# An antibody Fv against a nucleotidyltransferase domain

A phenylalanine, set in a loop between a proline and a leucine, marks this site on a nucleotidyltransferase domain-containing protein from Pseudomonadota. The binder is an antibody Fv. Every structure and outcome here comes from computer prediction, and none from laboratory measurement.

Target sequence: MTGMDLTPEQGATLQVLLRRFLPGVTVWAYGSRVKGTARPYSDLDLMVFTTPAQSSLVSELREALDESNLPFLVDVLVWDDLPASFHRNIEEKYAVVQEGNENQR

Starting design: VH: QVQLQQSGAELVRAGSSVKMSCKASGYTFTKSWLNWVKQRPGQGLEWIGYIKPRDGFKSYNEKFKGKTTLTVDRSSSTAYMQLRSLTSEDAAVYFCARYERVGEELPVNVFASWGQGTTLTVSS VL: DIQMTQTTSSLSASLGDRVTISCRASQDIDFKLNWYQQKPDGTVKLLIYYASNLHSGVPSRFSGSGSGTDYSLTISNLEHEDIATYFCQQRKNRPRTFGGGTKLEIK

Folding the sequences together gives this model.
Amino acid sequence: MTGMDLTPEQGATLQVLLRRFLPGVTVWAYGSRVKGTARPYSDLDLMVFTTPAQSSLVSELREALDESNLPFLVDVLVWDDLPASFHRNIEEKYAVVQEGNENQR
Amino acid sequence: QVQLQQSGAELVRAGSSVKMSCKASGYTFTKSWLNWVKQRPGQGLEWIGYIKPRDGFKSYNEKFKGKTTLTVDRSSSTAYMQLRSLTSEDAAVYFCARYERVGEELPVNVFASWGQGTTLTVSS
Amino acid sequence: DIQMTQTTSSLSASLGDRVTISCRASQDIDFKLNWYQQKPDGTVKLLIYYASNLHSGVPSRFSGSGSGTDYSLTISNLEHEDIATYFCQQRKNRPRTFGGGTKLEIK
């Protein structure tokens, strides 16, 4: 969680929610919080490498993030849902927030 | 259907305060953040800030931080904005707008639903 | 703050025309740009989100494009209902900021 301009408490909140809804799923952060252009309440951009079978878990994660004590919006996008043009931009600069296990990305 | 019904036009003396309202219906009030936007002729739209109805957390554009107070009443599904120390610069139309996730592949929060606006006139 | 600039404040066109409204950000906003329509009665509606995605219920004659700092809204086959002011808005950073608007009139 370091390097994304999150407080320790914010990082812990994020980790708890990611483990709860997407255990073993690769998750990247991208956008302003990894490019060094973030402000204290800049949105947090997350990329999740979920399968279609996990779509309801992604929806529940989005709701839990919105209802959490995080003071900023968290956008959660699914890698396989994105147009190819988004993939290239995200691959230029990202941070790994959660490492997937060998059965998932 | 989502509706954001704002209070009526206000005429208020310079130096005093005003409190305007935004009553929400058609969705679960505590599940969406409410934003406020100022529109002056010739200056376009300015984002004031938002409030989270669930816990009352607020975030302000720094430009408005000393001018504006955002509150909610969850029991009536109503958000409020108070402006203090009014000057002619505060004369504007003020909108409330709901953050709503739109889109299926790119579900991001945007200002999808807007109130009708409240016109504020400031007299000397 | 990220400044959003719409250099054309007013635009006049004929029914059936195709028009393009430009918006420039003072820094790269990574496609985090929305377009809104404000009708003469003051009603505001979302048209386009994330630079190029059409909001549900918006006619397909509206489209968005661009990247980096330069974005545009295109309206094809203009209709009377398109008489409005169009605003771009960035959601990369706080504060959220809007362009100054482009008023479209039908001659």

Binder residues carry HC (heavy chain) or LC (light chain), and all others belong to the target, including that phenylalanine, Phe72. Numbering runs sequentially along each chain. Each mutant is made from, and compared with, the current lead, which is initially the starting design.

## 1. HC Lys52 and LC Phe31

Problem: HC Lys52, in CDR-H2, hydrogen-bonds to the backbone of Ser68 and Leu70, while LC Phe31, in CDR-L1, grazes Asn89. With histidine in place of HC Lys52 and tryptophan in place of LC Phe31, should we expect improvement?

Solution: No, expect a large decline. The mutant cannot be placed on the target with confidence. Histidine may be too short to reach those backbone groups, though either substitution could be responsible.

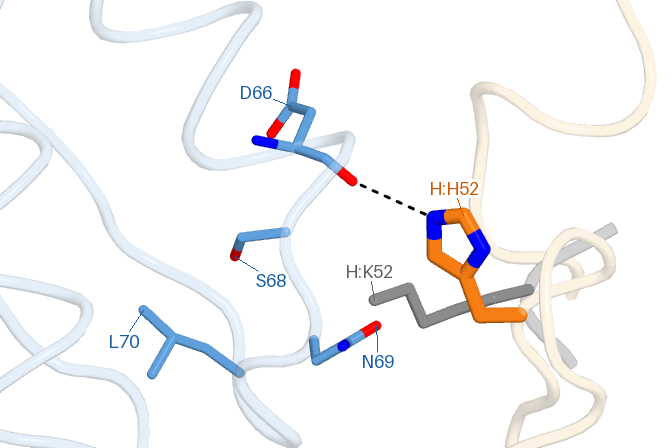
Histidine in place of HC Lys52 near Ser68 and Leu70, with the old side chain gray, the new one orange and target residues blue. In every panel, a dashed line is a polar contact in that particular model; the description keeps to bonds found in a majority of the models.

## 2. HC Trp33 and LC Arg96

Problem: HC Trp33, in CDR-H1, rests against Phe72 and Leu73, and LC Arg96, in CDR-L3, forms a salt bridge with Asp43. How should phenylalanine in place of HC Trp33, with leucine in place of LC Arg96, rank against the current lead?

Solution: Above it in predicted binding, so both substitutions carry forward. HC Phe33 keeps the old contacts and adds Pro71, while LC Leu96 makes no lasting contact. Elsewhere, HC Asn109 gains hydrogen bonds to Asp75. The smaller ring may fit this hydrophobic patch better, though the pair cannot establish that.

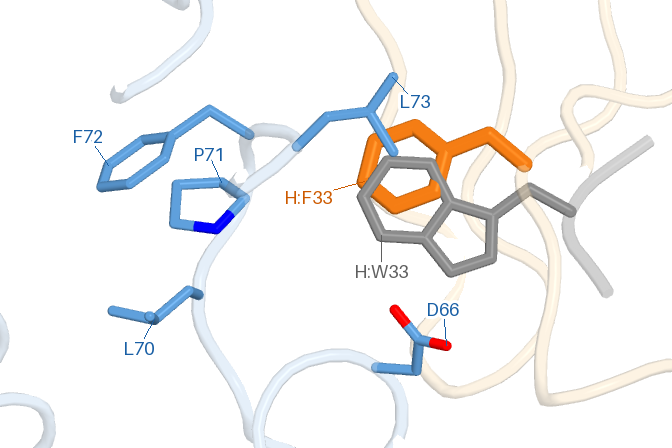
Phenylalanine in place of HC Trp33, beside Pro71, Phe72 and Leu73.

## 3. HC Phe33 and HC Lys52

Problem: HC Phe33 covers Pro71, Phe72 and Leu73, and HC Lys52 bonds to the neighboring backbone. Is asparagine in place of HC Phe33, with tyrosine in place of HC Lys52, predicted to strengthen or weaken binding?

Solution: It is predicted to weaken it greatly, and no reliable binding arrangement emerges. Removing a hydrophobic ring and a flexible hydrogen-bond donor together probably undermines the hold on this loop.

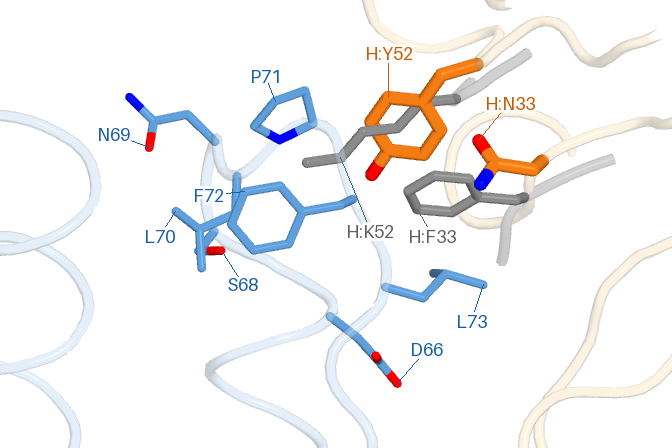
Tyrosine in place of HC Lys52 and asparagine in place of HC Phe33, along Ser68 to Leu73.

## 4. HC Lys31 and HC Asn109

Problem: HC Lys31, in CDR-H1, forms salt bridges with Glu63 and Glu67. HC Asn109, in CDR-H3, touches Leu73 and hydrogen-bonds to Asp75. Should isoleucine in place of HC Lys31, with phenylalanine in place of HC Asn109, improve the binder?

Solution: No, expect no meaningful change, so the current lead stays. HC Ile31 only brushes Asp66 and Glu67, and HC Phe109 retains just Leu73. The lost polar contacts may contribute little, since they compete with water, or the substitutions may offset each other.

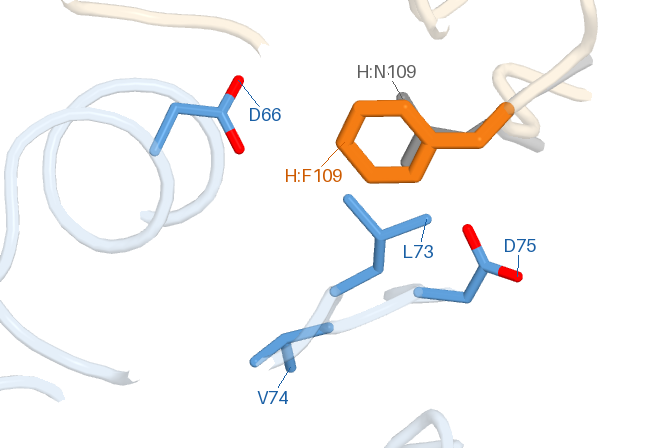
Phenylalanine in place of HC Asn109, near Leu73 and Asp75.

## 5. HC Phe33 and HC Arg101

Problem: HC Phe33 sits on the Phe72 patch. HC Arg101, in CDR-H3, lies against the like-charged Arg62 and forms a salt bridge with Asp66. Where should leucine in place of HC Phe33, with phenylalanine in place of HC Arg101, rank?

Solution: Far below the current lead in predicted binding, with no dependable model of the complex. Losing the flat ring, the salt bridge or both could explain it.

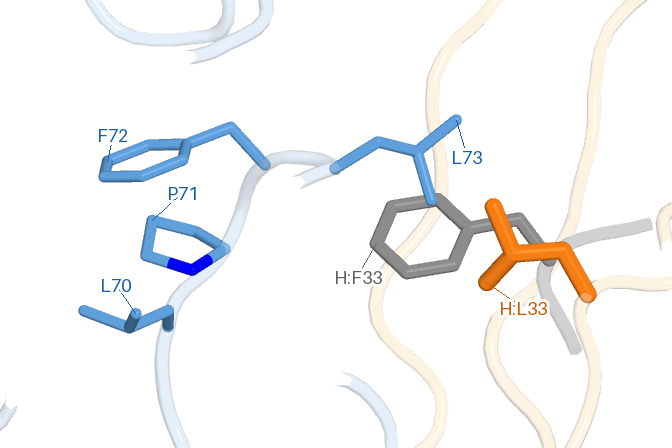
Leucine in place of HC Phe33, beside Pro71, Phe72 and Leu73.

## 6. LC Lys92

Problem: LC Lys92, in CDR-L3, sits close to the positive charge of Lys35. Is tyrosine in place of LC Lys92 predicted to strengthen or weaken binding?

Solution: It is predicted to strengthen it, and this mutant becomes the current lead. Tyrosine lies against Ser32 and hydrogen-bonds to Thr37, while LC Arg94 gains a backbone hydrogen bond to Arg39. The benefit probably comes from exchanging charge repulsion for a neutral ring that can both pack and bond.

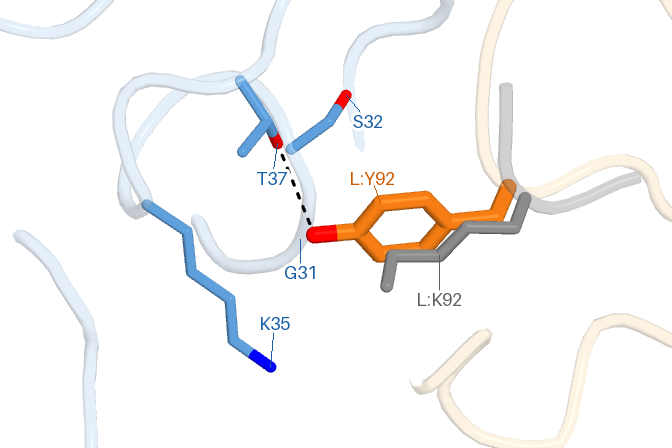
Tyrosine in place of LC Lys92, near Ser32, Lys35 and Thr37.

## 7. HC Val108 and LC Arg91

Problem: HC Val108, in CDR-H3, contacts Asp75 and Leu77, and LC Arg91, in CDR-L3, forms salt bridges with Asp43 and Asp75. With lysine in place of HC Val108 and tyrosine in place of LC Arg91, should we expect improvement?

Solution: No, expect a steep decline. The lysine finds no stable partner, the tyrosine only skims Asp43, and neighboring CDR-H3 contacts rearrange. The new positive charge apparently cannot make up for the lost salt bridges and packing.

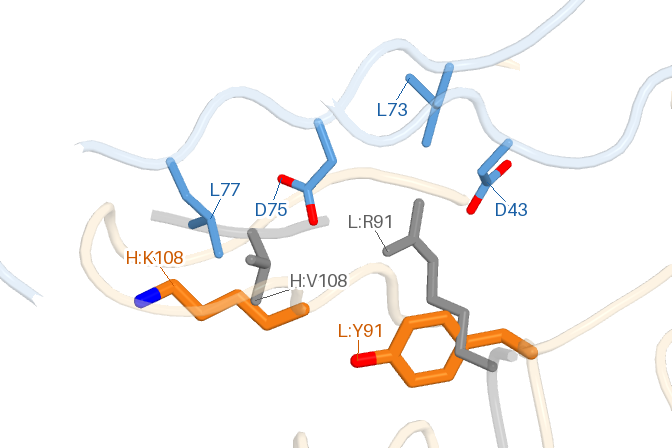
Tyrosine in place of LC Arg91 and lysine in place of HC Val108, near Asp43, Asp75 and Leu77.

## 8. LC Leu96

Problem: LC Leu96 has no consistent contact with the target. How should arginine in place of LC Leu96, restoring the original residue, rank?

Solution: Level with the current lead in predicted binding, so leucine stays. The Asp43 salt bridge returns without evident benefit, perhaps because LC Arg91 already pairs with that charge. This suggests that HC Phe33 drives the gain in mutant 2.

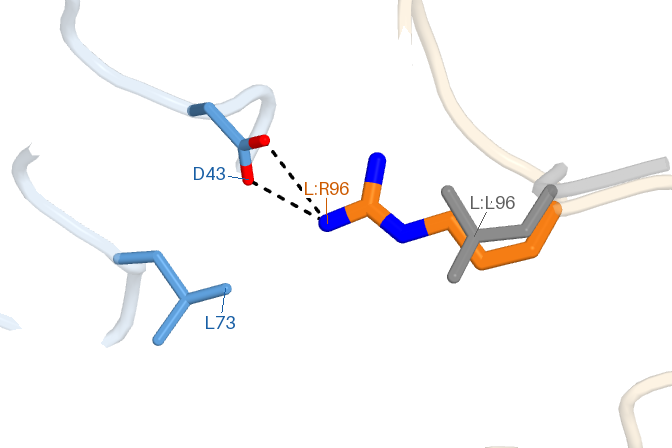
Arginine in place of LC Leu96, near Asp43 and Leu73.

## 9. HC Arg54 and LC Arg91

Problem: HC Arg54, in CDR-H2, leans on Glu67 and hydrogen-bonds to its backbone, while LC Arg91 pairs with Asp43 and Asp75. Is isoleucine in place of HC Arg54, with valine in place of LC Arg91, predicted to strengthen or weaken binding?

Solution: It is predicted to weaken it. Isoleucine touches Glu67 without the hydrogen bond, valine scarcely reaches Asp43, and HC Phe33 loses Pro71. These acidic surfaces probably suit arginine better, though the loss cannot be divided between the substitutions.

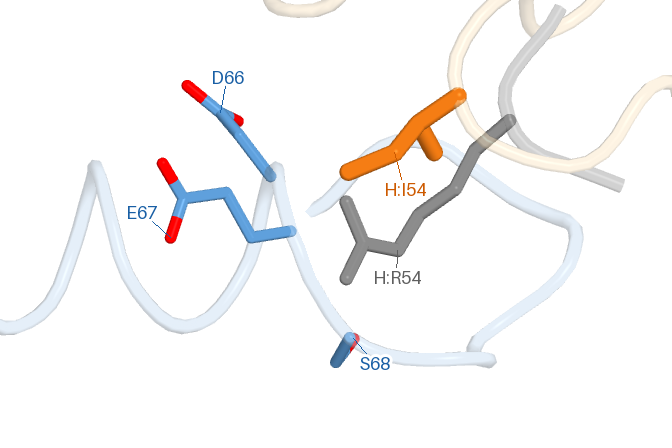
Isoleucine in place of HC Arg54, near Asp66, Glu67 and Ser68.

## 10. HC Phe33

Problem: HC Phe33 spans Pro71, Phe72 and Leu73. Should asparagine in place of HC Phe33, on its own, improve the binder?

Solution: No, expect a decline. Only a faint contact with Leu73 remains, and a small polar side chain likely leaves the hydrophobic patch poorly covered. The drop is milder than in mutant 3, hinting that replacing HC Lys52 adds harm there.

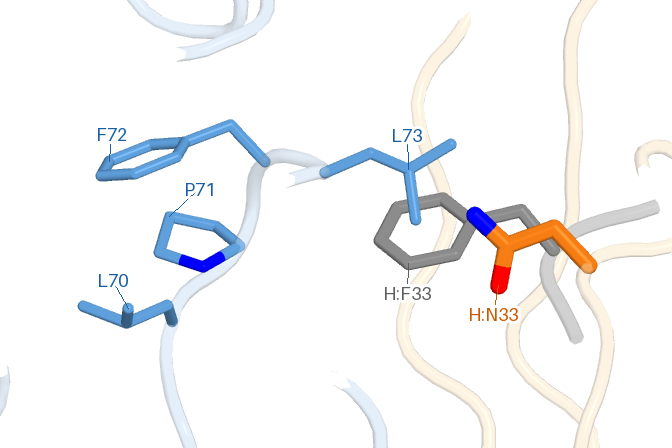
Asparagine in place of HC Phe33, beside Pro71, Phe72 and Leu73.

## 11. HC Phe57 and LC Asn93

Problem: HC Phe57, in CDR-H2, touches Tyr41 and Pro71. LC Asn93, in CDR-L3, hydrogen-bonds to Ser42 and the Thr37 backbone. Where should tyrosine in place of HC Phe57, with arginine in place of LC Asn93, rank?

Solution: Below the current lead in predicted binding. Tyrosine preserves the ring's contacts, while arginine keeps the Thr37 bond but loses Ser42. A long, positive side chain may fit poorly in a loop containing Arg39, but the added hydroxyl could also matter.

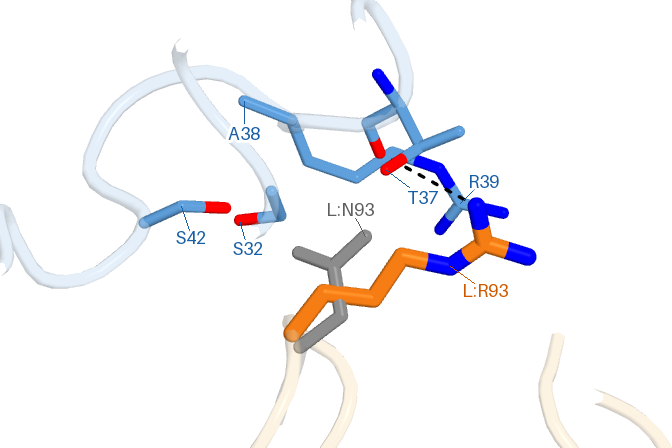
Arginine in place of LC Asn93, near Thr37, Arg39 and Ser42.

## 12. LC Tyr50

Problem: LC Tyr50, in CDR-L2, rests against Phe86 on a target helix. Is isoleucine in place of LC Tyr50 predicted to strengthen or weaken binding?

Solution: Neither; predicted binding stays about the same, and tyrosine is kept. Isoleucine still meets Phe86, suggesting that this contact does not require an aromatic ring.

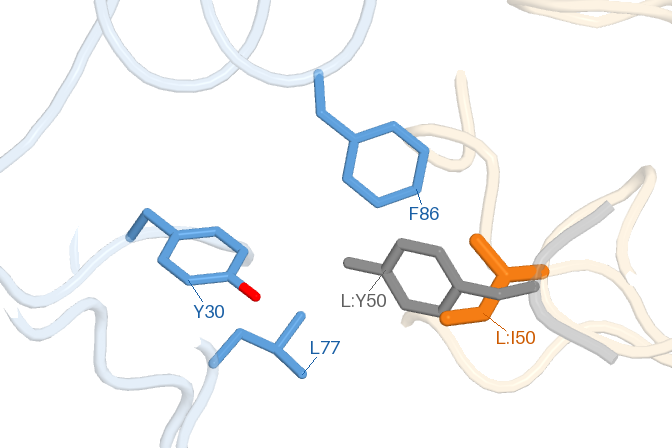
Isoleucine in place of LC Tyr50, near Tyr30, Leu77 and Phe86.

## 13. HC Glu105

Problem: HC Glu105, in CDR-H3, makes only glancing contact with Asp81. With glycine in place of HC Glu105, should we expect improvement?

Solution: No, expect no meaningful change, so glutamate remains. Glycine stays at the fringe of Asp81, and LC Tyr50 picks up Leu77. The two acids are probably too loosely associated for removing one to matter.

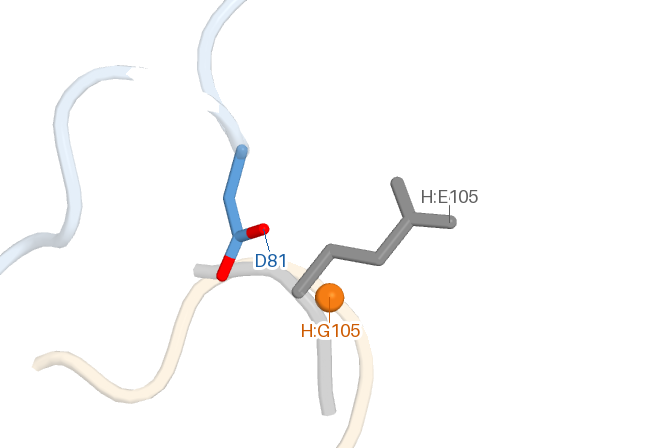
Glycine in place of HC Glu105, near Asp81.

## 14. HC Arg101 and HC Leu106

Problem: HC Arg101 contacts Arg62 and pairs with Asp66, while HC Leu106, also in CDR-H3, touches Leu77. How should threonine in place of HC Arg101, with phenylalanine in place of HC Leu106, rank?

Solution: Far below the current lead in predicted binding. Threonine makes no persistent contact, whereas phenylalanine reaches Leu77, Leu82 and Phe86. The wider hydrophobic contact seemingly cannot compensate for the missing arginine, although the ring may carry its own cost.

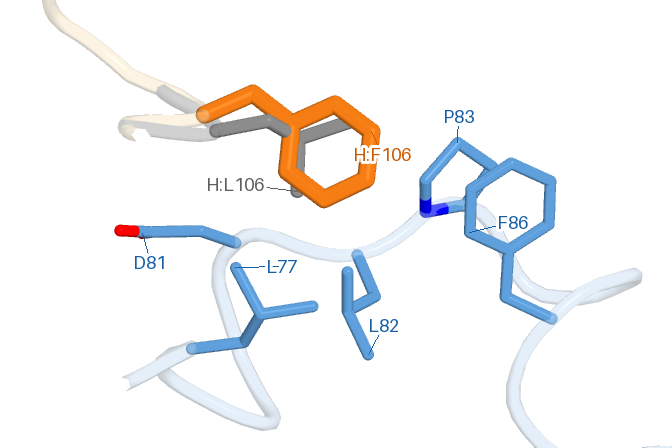
Phenylalanine in place of HC Leu106, among Leu77, Leu82 and Phe86.

## 15. LC Tyr50

Problem: LC Tyr50 has Phe86 as its partner. Is valine in place of LC Tyr50 predicted to strengthen or weaken binding?

Solution: Neither; predicted binding holds roughly steady, and the current lead stands. Valine maintains the Phe86 contact, so a modest hydrophobic side chain appears sufficient.

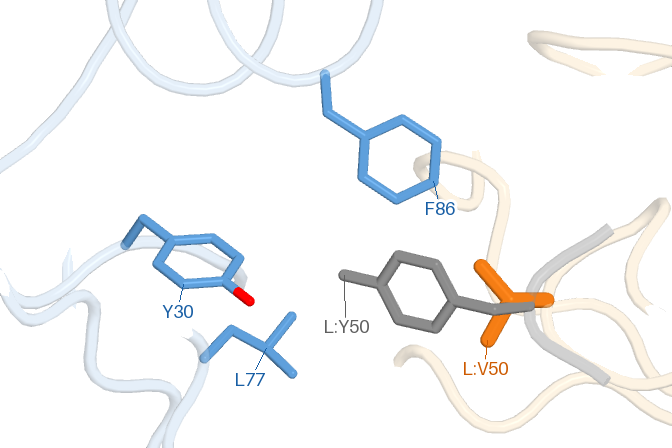
Valine in place of LC Tyr50, near Tyr30, Leu77 and Phe86.

## 16. HC Arg101 and LC Tyr50

Problem: HC Arg101 engages Arg62 and Asp66, and LC Tyr50 meets Phe86. Should methionine in place of HC Arg101, with tryptophan in place of LC Tyr50, improve the binder?

Solution: No, expect a large decline. Methionine still lies against Arg62 but cannot form the Asp66 salt bridge, while tryptophan spreads over Tyr30, Leu77 and Phe86. Mutants 5 and 14 lose the same bridge, making it the likeliest cause, though none changes HC Arg101 alone.

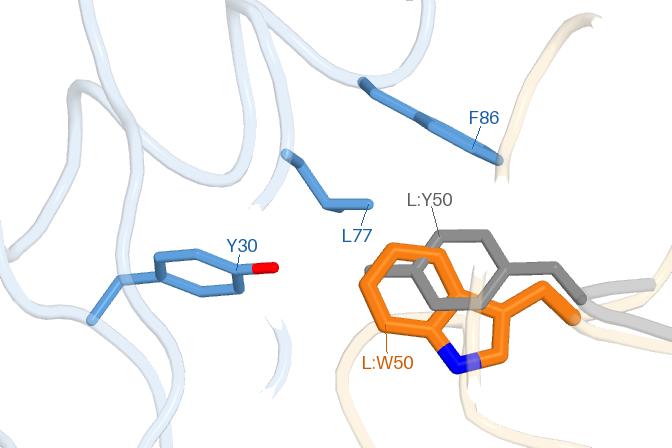
Tryptophan in place of LC Tyr50, among Tyr30, Leu77 and Phe86.

## 17. HC Tyr99 and LC Arg94

Problem: HC Tyr99, in CDR-H3, touches Leu73. LC Arg94, in CDR-L3, makes hydrogen bonds involving backbone atoms with Arg39 and Pro40. Where should proline in place of HC Tyr99, with leucine in place of LC Arg94, rank?

Solution: Above the current lead in predicted binding, so both substitutions are kept. Proline retains Leu73, while leucine nestles against Tyr41 and Ser42 and bonds to Ser42 through its backbone. LC Tyr92 and LC Asn93 gain contacts, although LC Arg91 loses its Asp75 salt bridge. Leucine may seat CDR-L3 more snugly and proline may stiffen CDR-H3, but their contributions are not separated.

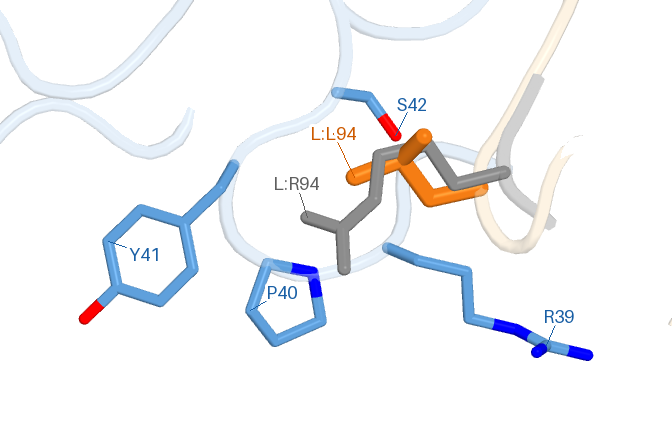
Leucine in place of LC Arg94, beside Arg39, Pro40, Tyr41 and Ser42.

## The final design

Mutant 17 is the best overall, with a confidently modelled interface and predicted binding far better than the start. It carries HC Phe33, HC Pro99, LC Tyr92, LC Leu94 and LC Leu96.

Final sequence: VH: QVQLQQSGAELVRAGSSVKMSCKASGYTFTKSFLNWVKQRPGQGLEWIGYIKPRDGFKSYNEKFKGKTTLTVDRSSSTAYMQLRSLTSEDAAVYFCARPERVGEELPVNVFASWGQGTTLTVSS VL: DIQMTQTTSSLSASLGDRVTISCRASQDIDFKLNWYQQKPDGTVKLLIYYASNLHSGVPSRFSGSGSGTDYSLTISNLEHEDIATYFCQQRYNLPLTFGGGTKLEIK

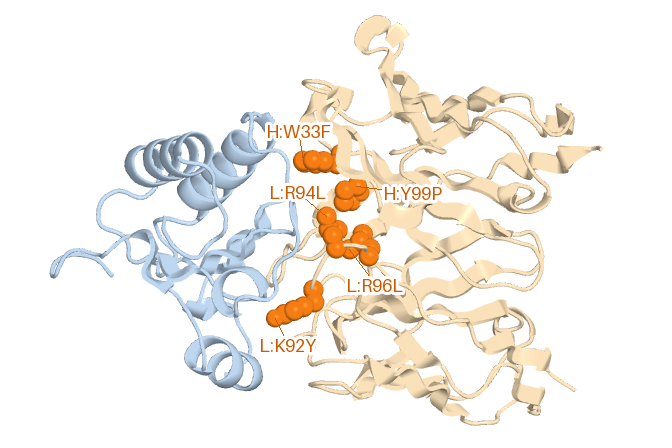
The final complex, with the target pale blue, the binder pale orange and side chains that differ from the start as orange spheres.

## What this target wants

The predictions favor an aromatic ring, preferably phenylalanine, at HC 33 over Pro71, Phe72 and Leu73. Around it, they favor keeping HC Lys52 at the Ser68 and Leu70 backbone, HC Arg101 at Asp66 and LC Arg91 at Asp43. Every mutant replacing one of these three has weaker predicted binding, though always alongside another substitution.

Along the stretch from Ser32 to Ser42, the predictions favor neutral side chains: tyrosine at LC 92, asparagine at LC 93 and leucine at LC 94, the last tested only with HC Pro99. They tolerate smaller hydrophobic residues at LC 50, glycine at HC 105, and leucine or arginine at LC 96.

They argue against a small polar residue on the Phe72 patch, a positive charge beside Lys35, and giving up the Asp66 salt bridge for more hydrophobic contact elsewhere.